Biochemist: What surface does this minibinder cover on its target, a phage protein from Pseudomonadota?

The target sequence is: MDRNTAFTDGELFGVPCEAGAVIDAGHVVCVNAAGFAIAGTPAADNTVIGVSDDVADNTGGAQGACLVMVRRNKAFALDNDTAAPVTQALVGKDCYLLDSHTVTSTDNSKANPVAGRVLCVSPEDGVLVLIG

The 68-residue binder starts as: SPDYEALFSPEALRAARPYLLRLAARRGVRAARRQIRYRIEYARRIGVRDYGRVLRTYRRYDREVRRQ

Structure prediction before any mutation:
């Protein structure tokens, strides 16, 4: 049976934050195992969902008490890990989250979630990463 | 999975007030007002059962935040 499936472009949306989470604007956002947003932090159960469009400050707040607006389906210029850099050989392939503004070439034995697809590596602009 | 309706329970709405007033003190009135807008929009999007109560409550909080 056919269905009329509603859609959006899926490029900017609100996600409830974890208790006490503080996410500065322009930082990679993860959801944890419970599905609540935190600043981009490598952990096996964290999933990268995009980059914050506005500050979300849940200091003193309960789980879900604030929303972070998350932007996705864009290419973001992120910093490159100096220890395990993303190189030209990874263009078109996945890179992994090192912290809320940095990507790395290694999944660190599956401890680092996928950040996104590498589009370009540049000394000036770090790594252009398609997240989405 | 999380019960997103519980984020707008009477208890959660009561707790939101002191949180928003503290947020206004820490990050400014405009930041707290943007957060109120985000919460109203999220409640609408997930289709909360008593959206009218949620909307009226956050409109009251918006007025209180504006007075800070």
């Amino acid at each position: 049976m056919d269905r009329n499936t509603a859609f959006t472009d899926g490029e900017l949306f609100g996600v409830p934050c974890e208790a006490g989470a503080v996410i500065d604007a322009g930082h990679v956002v993860c959801v944890n195992a419970a599905g609540f947003a935190i600043a981009g932090t490598p952990a096996a159960d964290n999933t990268v969902i995009g980059v914050s469009d506005d500050v979300a400050d849940n200091t003193g707040g309960a789980q879900g008490a604030c929303l972070v607006m998350v932007r996705r389906n864009k290419a973001f210029a992120l910093d490159n890990d100096t220890a395990a850099p993303v190189t030209q050989a990874l263009v078109g392939k996945d890179c992994y989250l090192l912290d809320s503004h940095t990507v790395t070439s290694t999944d660190n034995s599956k401890a680092n979630p996928v950040a996104g697809r590498v589009l370009c590596v540049s000394p000036e602009d770090g790594v252009l990463v398609l997240i989405g | 999975s999380p019960d997103y309706e519980a984020l707008f329970s009477p208890e959660a709405l009561r707790a939101a007030r002191p949180y928003l007033l503290r947020l206004a003190a820490r990050r400014g009135v405009r930041a707290a007002r943007r957060q109120i807008r985000y919460r109203i929009e999220y409640a609408r999007r997930i289709g909360v059962r008593d959206y009218g109560r949620v909307l009226r409550t956050y409109r009251r909080y918006d007025r209180e935040v504006r007075r800070q």

Structural biologist: It covers strands bearing the target's nonpolar P16, L67 and M69, and a neighboring loop with acidic D54 and D57 and several glycines. Binder helix 1 lies by P16, helix 2 follows the loop around D57, and helix 3 reaches D54 and L67. The structures are predicted, and every verdict on binding is computed from their interfaces rather than measured.

Biochemist: What does P2A+Y38H do to the binder?

Structural biologist: It scores far below the start, which remains the parent sequence. Originally, P2 in helix 1 rests on target F36, while Y38 in helix 3 hydrogen-bonds to target D54 and covers L67 and M69. The variant cannot be placed reliably, so its contacts are unknown and neither change can be singled out.

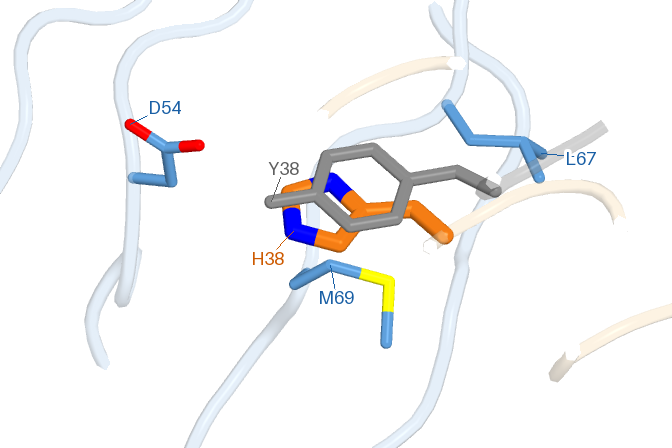
Y38H beside target D54, L67 and M69, with the old side chain gray, the new one orange and target residues blue. These views use one predicted model apiece and draw its polar contacts as dashes; the text follows the consensus of the predictions, so the two can differ.

Biochemist: How about Y19F+I40L?

Structural biologist: This pair is predicted to stabilize the complex and becomes the parent sequence. In helix 2, Y19 hydrogen-bonds to the target's D57 backbone and touches C66; F19, lacking the hydroxyl, lies against N58 and G61 instead. Binder Q35 also gains packing with target L67. Position 40 in helix 3 has no lasting target contact either way, so a better ring fit is plausible, though I40L may contribute.

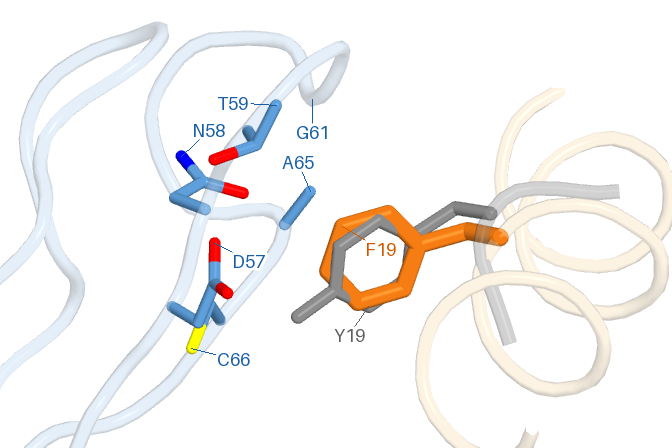
Y19F with target D57, N58, G61 and C66.

Biochemist: And Y4F+F19I?

Structural biologist: That scores far below the parent sequence. In helix 1, F4 keeps the tyrosine's current contact with target F36 and adds P16. I19 trades target N58 for G60, while binder R26, R27 and Q35 lose some packing, although R27 gains a salt bridge to target D24. A branched side chain may fit this loop less well than a flat ring.

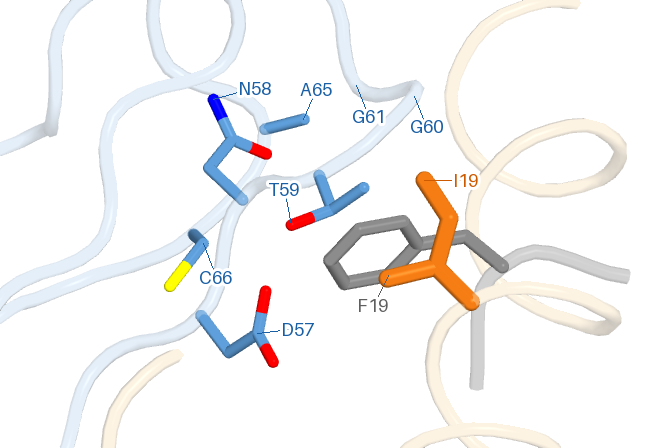
F19I with target N58, G60 and G61.

Biochemist: What comes of F19Y+L23I?

Structural biologist: It is predicted to destabilize the complex greatly. Y19 regains its bond to the target's D57 backbone, and I23 in helix 2 touches D57 as leucine does. Binder R22 gains a bond to target T59's backbone, but binder R26 and Q35 lose packing. The added hydrogen bonds apparently do not compensate.

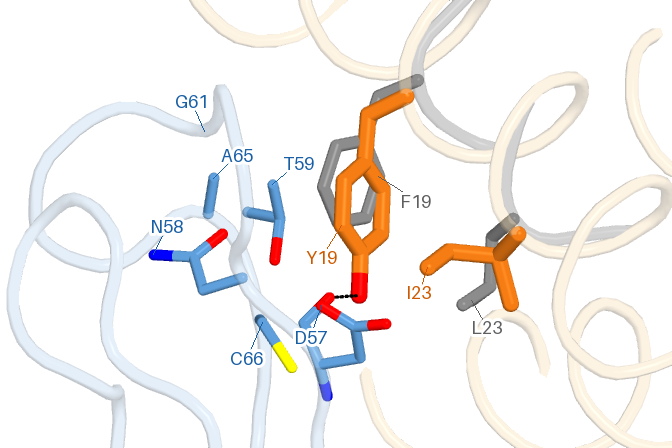
F19Y+L23I near target D57, T59 and C66.

Biochemist: Where does L7Y+R26H land?

Structural biologist: It scores far below the parent sequence. There, L7 in helix 1 sits against target P16 and G64, and R26 in helix 2 pairs with target D57 and leans on T59. No dependable arrangement emerges for the variant. Extra bulk at 7 or loss of charge at 26 could be responsible.

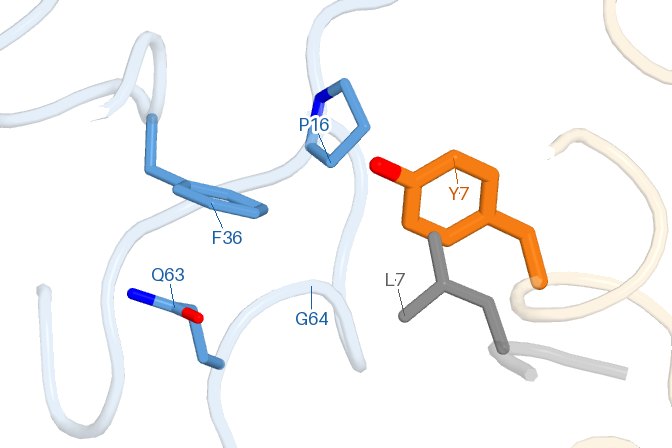
L7Y among target P16, F36, Q63 and G64.

Biochemist: What about S9D+F19Y?

Structural biologist: This step scores below the parent sequence. Position 9, in a binder loop, has no stable target contact before or after. Y19 again exchanges packing on target N58 and G61 for the D57 backbone bond and C66. That suggests phenylalanine suits the site better, although S9D could act indirectly.

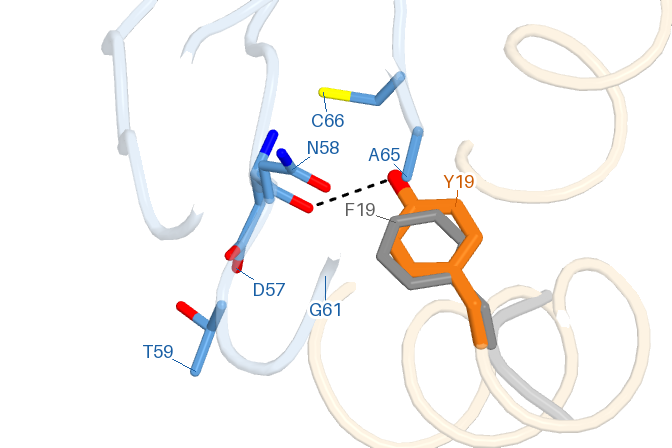
F19Y beside target D57, N58, G61 and C66.

Biochemist: How does R34E+R39A fare?

Structural biologist: It is predicted to destabilize the complex severely. In the parent sequence's helix 3, R34 forms a salt bridge with target D54, and R39 bonds to the target's A65 backbone and touches L67. The variant's placement is uncertain, but glutamate would probably repel D54, and alanine has no side-chain donor for the backbone.

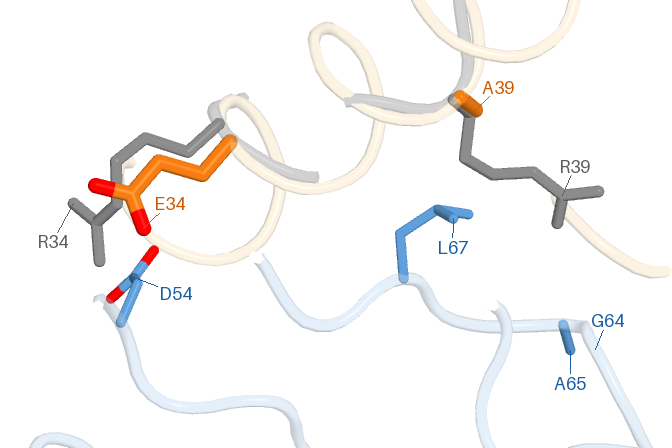
R34E+R39A laid onto the parent sequence's pose, with target D54, G64, A65 and L67.

Biochemist: And F19I+Y42L?

Structural biologist: The pair scores far below the parent sequence. I19 keeps target G61 but loses N58, and L42 in helix 3 keeps target L67 but loses the tyrosine's reach to P16. The binder shifts, and its R26, R27 and Y38 lose packing too. Either ring, or both, may help seat the helices.

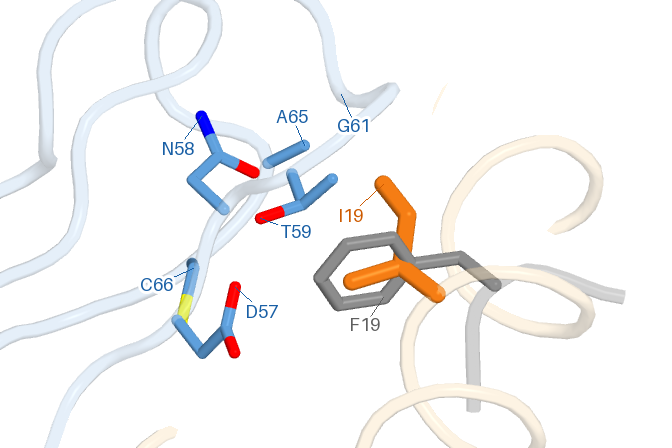
F19I against the target loop around N58 and G61.

Biochemist: What does A25R+L55E do?

Structural biologist: It scores about level with the parent sequence, which is retained. Binder positions 25 in helix 2 and 55 in helix 4 make no persistent target contact in either version, which may explain why the new charges are tolerated.

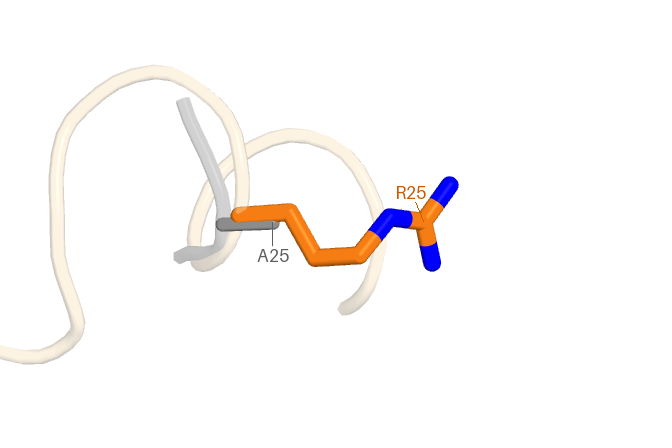
A25R, with no target residue near enough to draw.

Biochemist: How about Y4F+Y38R?

Structural biologist: These changes are predicted to destabilize the complex sharply. F4 moves from target F36 to P16. R38 still touches target L67 and M69, turns the D54 hydrogen bond into a salt bridge, and bonds to the V55 and L67 backbones. Binder Q35 loses packing on L67, but otherwise the contacts do little to explain so large a drop.

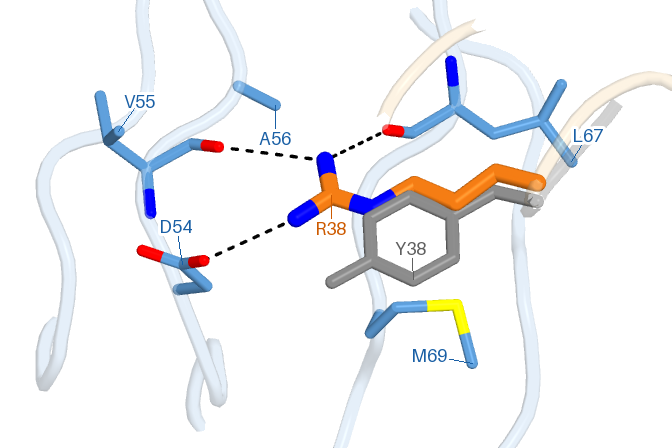
Y38R with target D54, V55, L67 and M69.

Biochemist: What happens with R27Q+R45H?

Structural biologist: It scores below the parent sequence. In helix 2, Q27 offers target D57 a neutral hydrogen bond in place of a salt bridge. In helix 3, H45 loses a glancing contact with target T8, and Q35 loses packing on target L67. The missing charge beside D57 seems the likelier cost.

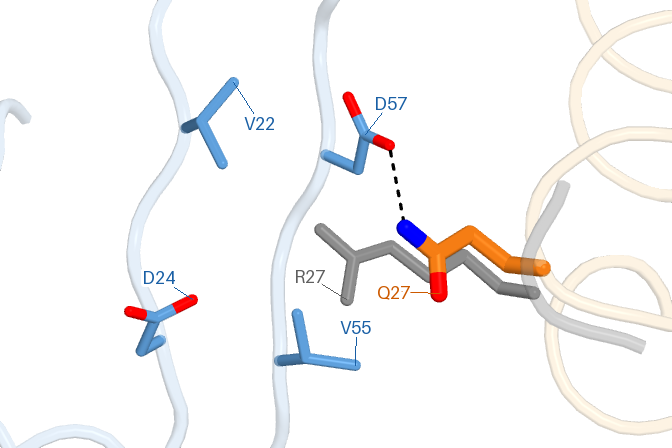
R27Q near target V22, D24, V55 and D57.

Biochemist: And L23F+R26E?

Structural biologist: This step is predicted to destabilize the complex. F23 preserves leucine's contact with target D57, but E26 puts a negative charge by that aspartate, where arginine forms a salt bridge. Repulsion is a reasonable explanation, though the larger F23 may matter too.

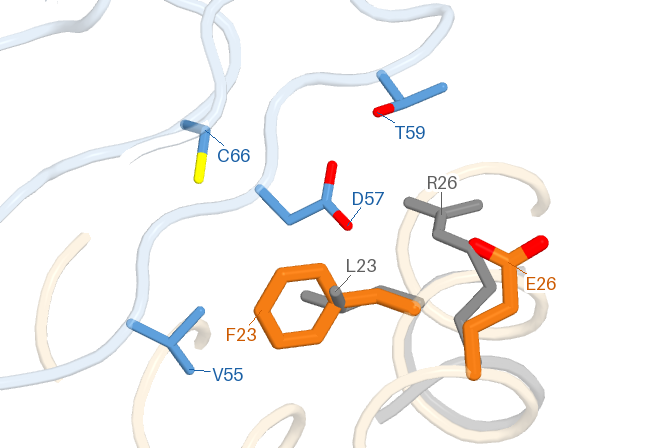
L23F+R26E with target V55, D57, T59 and C66.

Biochemist: What comes of R22G+R39K?

Structural biologist: It scores above the parent sequence and replaces it. G22 in helix 2 gives up only a faint touch on target G60. K39 bonds to the target backbone at G64 instead of A65 and stays against L67. Binder F19 adds packing on A65 and binder R26 adds a bond to target D57's backbone, while binder Q35 loses packing on L67. The loop may settle more snugly, through either change.

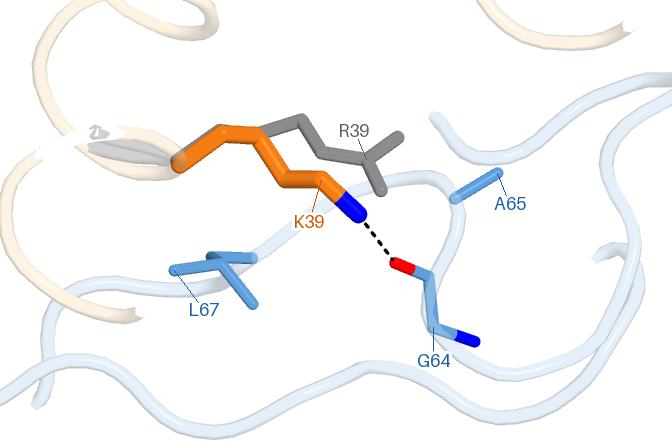
R39K beside target G64, A65 and L67.

Biochemist: How does L7H+R27F compare?

Structural biologist: It scores far below the new parent sequence. H7 leaves target P16 for G64, and F27 rests on target V55 and D57 without a salt bridge. Binder L23 loses its D57 contact, and binder R26 its backbone bonds. Both a nonpolar contact and helix 2's hold on the loop appear to suffer.

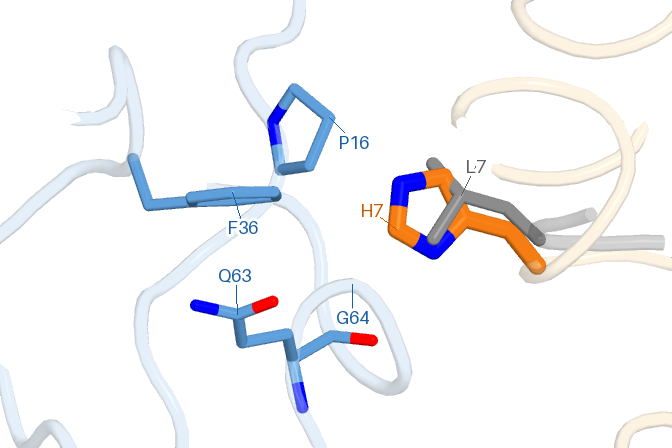
L7H among target P16, F36, Q63 and G64.

Biochemist: What about Y38N+K39R?

Structural biologist: Together they are predicted to destabilize the complex greatly. The shorter N38 retains target M69 but loses D54 and L67. R39 keeps lysine's contacts and adds a bond to target A65's backbone. Since earlier parent sequences also carry R39, suspicion falls mainly on losing the tyrosine.

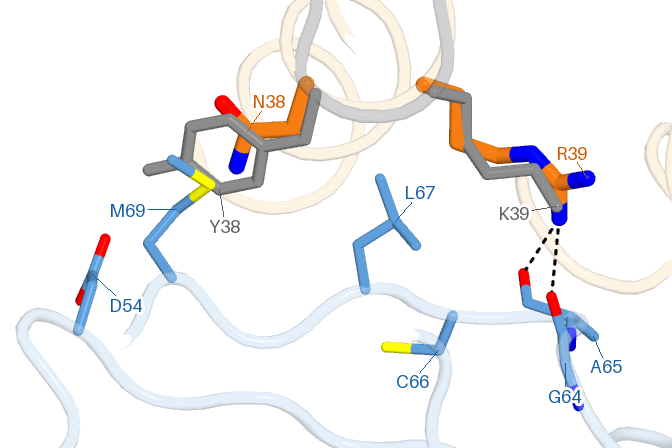
Y38N+K39R with target D54, G64, A65, L67 and M69.

Biochemist: And Q35M+Y38V?

Structural biologist: That scores below the parent sequence. In helix 3, M35 touches target C66 and L67 but cannot make glutamine's bond to the L67 backbone. V38 keeps target L67 and M69 and loses the D54 bond. Binder K39 swaps L67 packing for a bond to target A65's backbone. Nonpolar contact alone seems an incomplete substitute here.

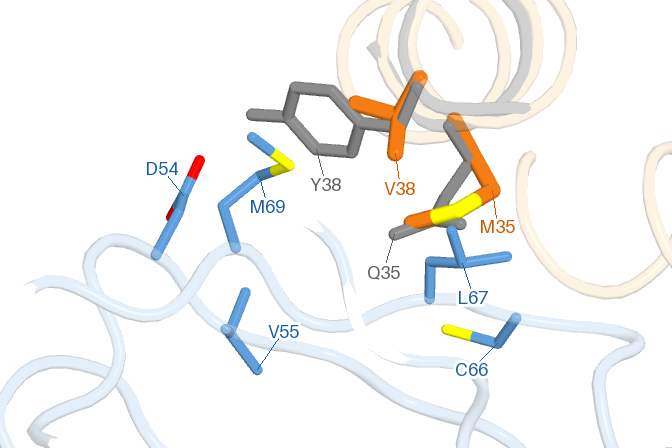
Q35M+Y38V near target D54, C66, L67 and M69.

Biochemist: Where does F19Y+K39Q fall?

Structural biologist: It is predicted to destabilize the complex. Y19 bonds to target D57's backbone and loses C66, while binder R26 loses its own bond to that backbone, perhaps through competition. Q39 bonds to the target backbone at G64 and A65, but gives up lysine's charge and its contact with L67.

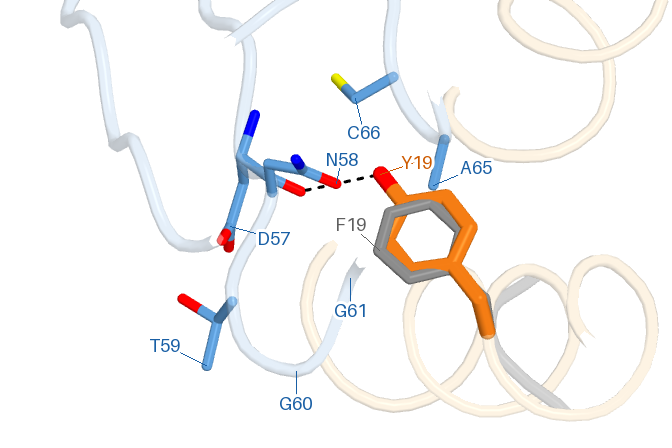
F19Y with target D57, N58, G61, A65 and C66.

Biochemist: What does F19N+Y38Q do?

Structural biologist: This variant scores far below the parent sequence. N19 only grazes the target loop that phenylalanine lies against, and Q38 keeps target M69 without D54 or L67. Binder R26 loses its backbone bonds, though binder K39 gains one to target A65. These amides probably cannot replace the rings' broad surfaces.

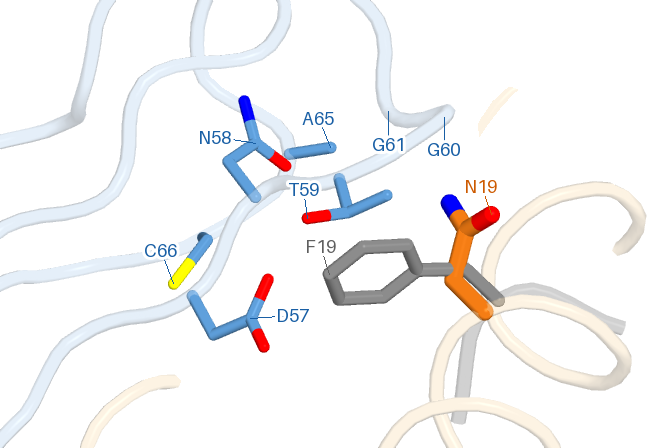
F19N beside target N58, G60, G61, A65 and C66.

Biochemist: How about R27L+R34K?

Structural biologist: It scores below the parent sequence. K34 preserves the salt bridge to target D54, whereas L27 touches target D57 with no charge to pair. Binder L23 loses D57, and binder R26 loses its D57 backbone bond and packing on target T59. That points toward R27L, without isolating it.

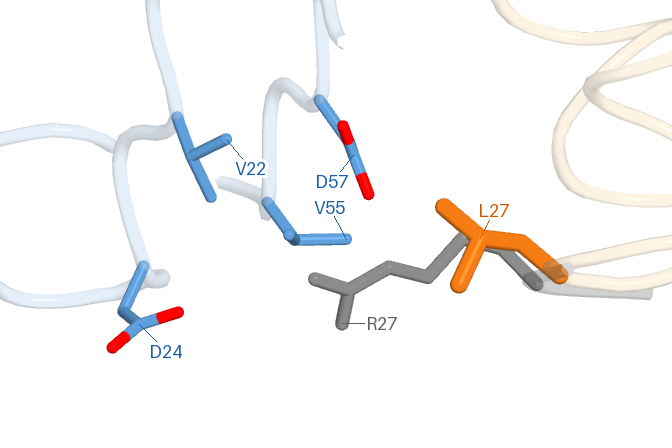
R27L near target V22, D24, V55 and D57.

Biochemist: Which design ranks highest overall?

Structural biologist: The one carrying Y19F+R22G+R39K+I40L, which scores far above the start and has a confidently predicted interface. Its sequence is: SPDYEALFSPEALRAARPFLLGLAARRGVRAARRQIRYKLEYARRIGVRDYGRVLRTYRRYDREVRRQ

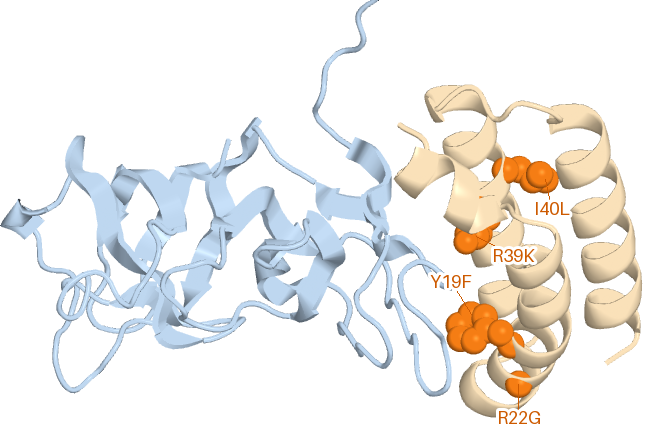
The whole final complex, with the target pale blue, the binder pale orange and side chains that differ from the start as orange spheres.

Biochemist: So what does this target want from a binder?

Structural biologist: The changes come in pairs, so individual preferences are inferences. On binder helix 2, the predictions favor phenylalanine at 19 against the target's glycine-rich loop, with leucine at 23 and arginines at 26 and 27 around target D57. On helix 3, they favor a positive charge at 34 for target D54, glutamine at 35 for the L67 backbone, and tyrosine at 38, which bonds to D54 while covering L67 and M69. Lysine at 39, favored together with glycine at 22, reaches the target's G64 backbone. Binder L7 and Y42 cover target P16.

The predictions argue against acidic residues facing the target's aspartates, uncharged replacements at binder positions 26 and 27, polar rings at 7, and removing the aromatic side chains at 19, 38 or 42. An extra hydrogen bond is no assurance of stronger predicted binding, especially when it comes at the cost of packing.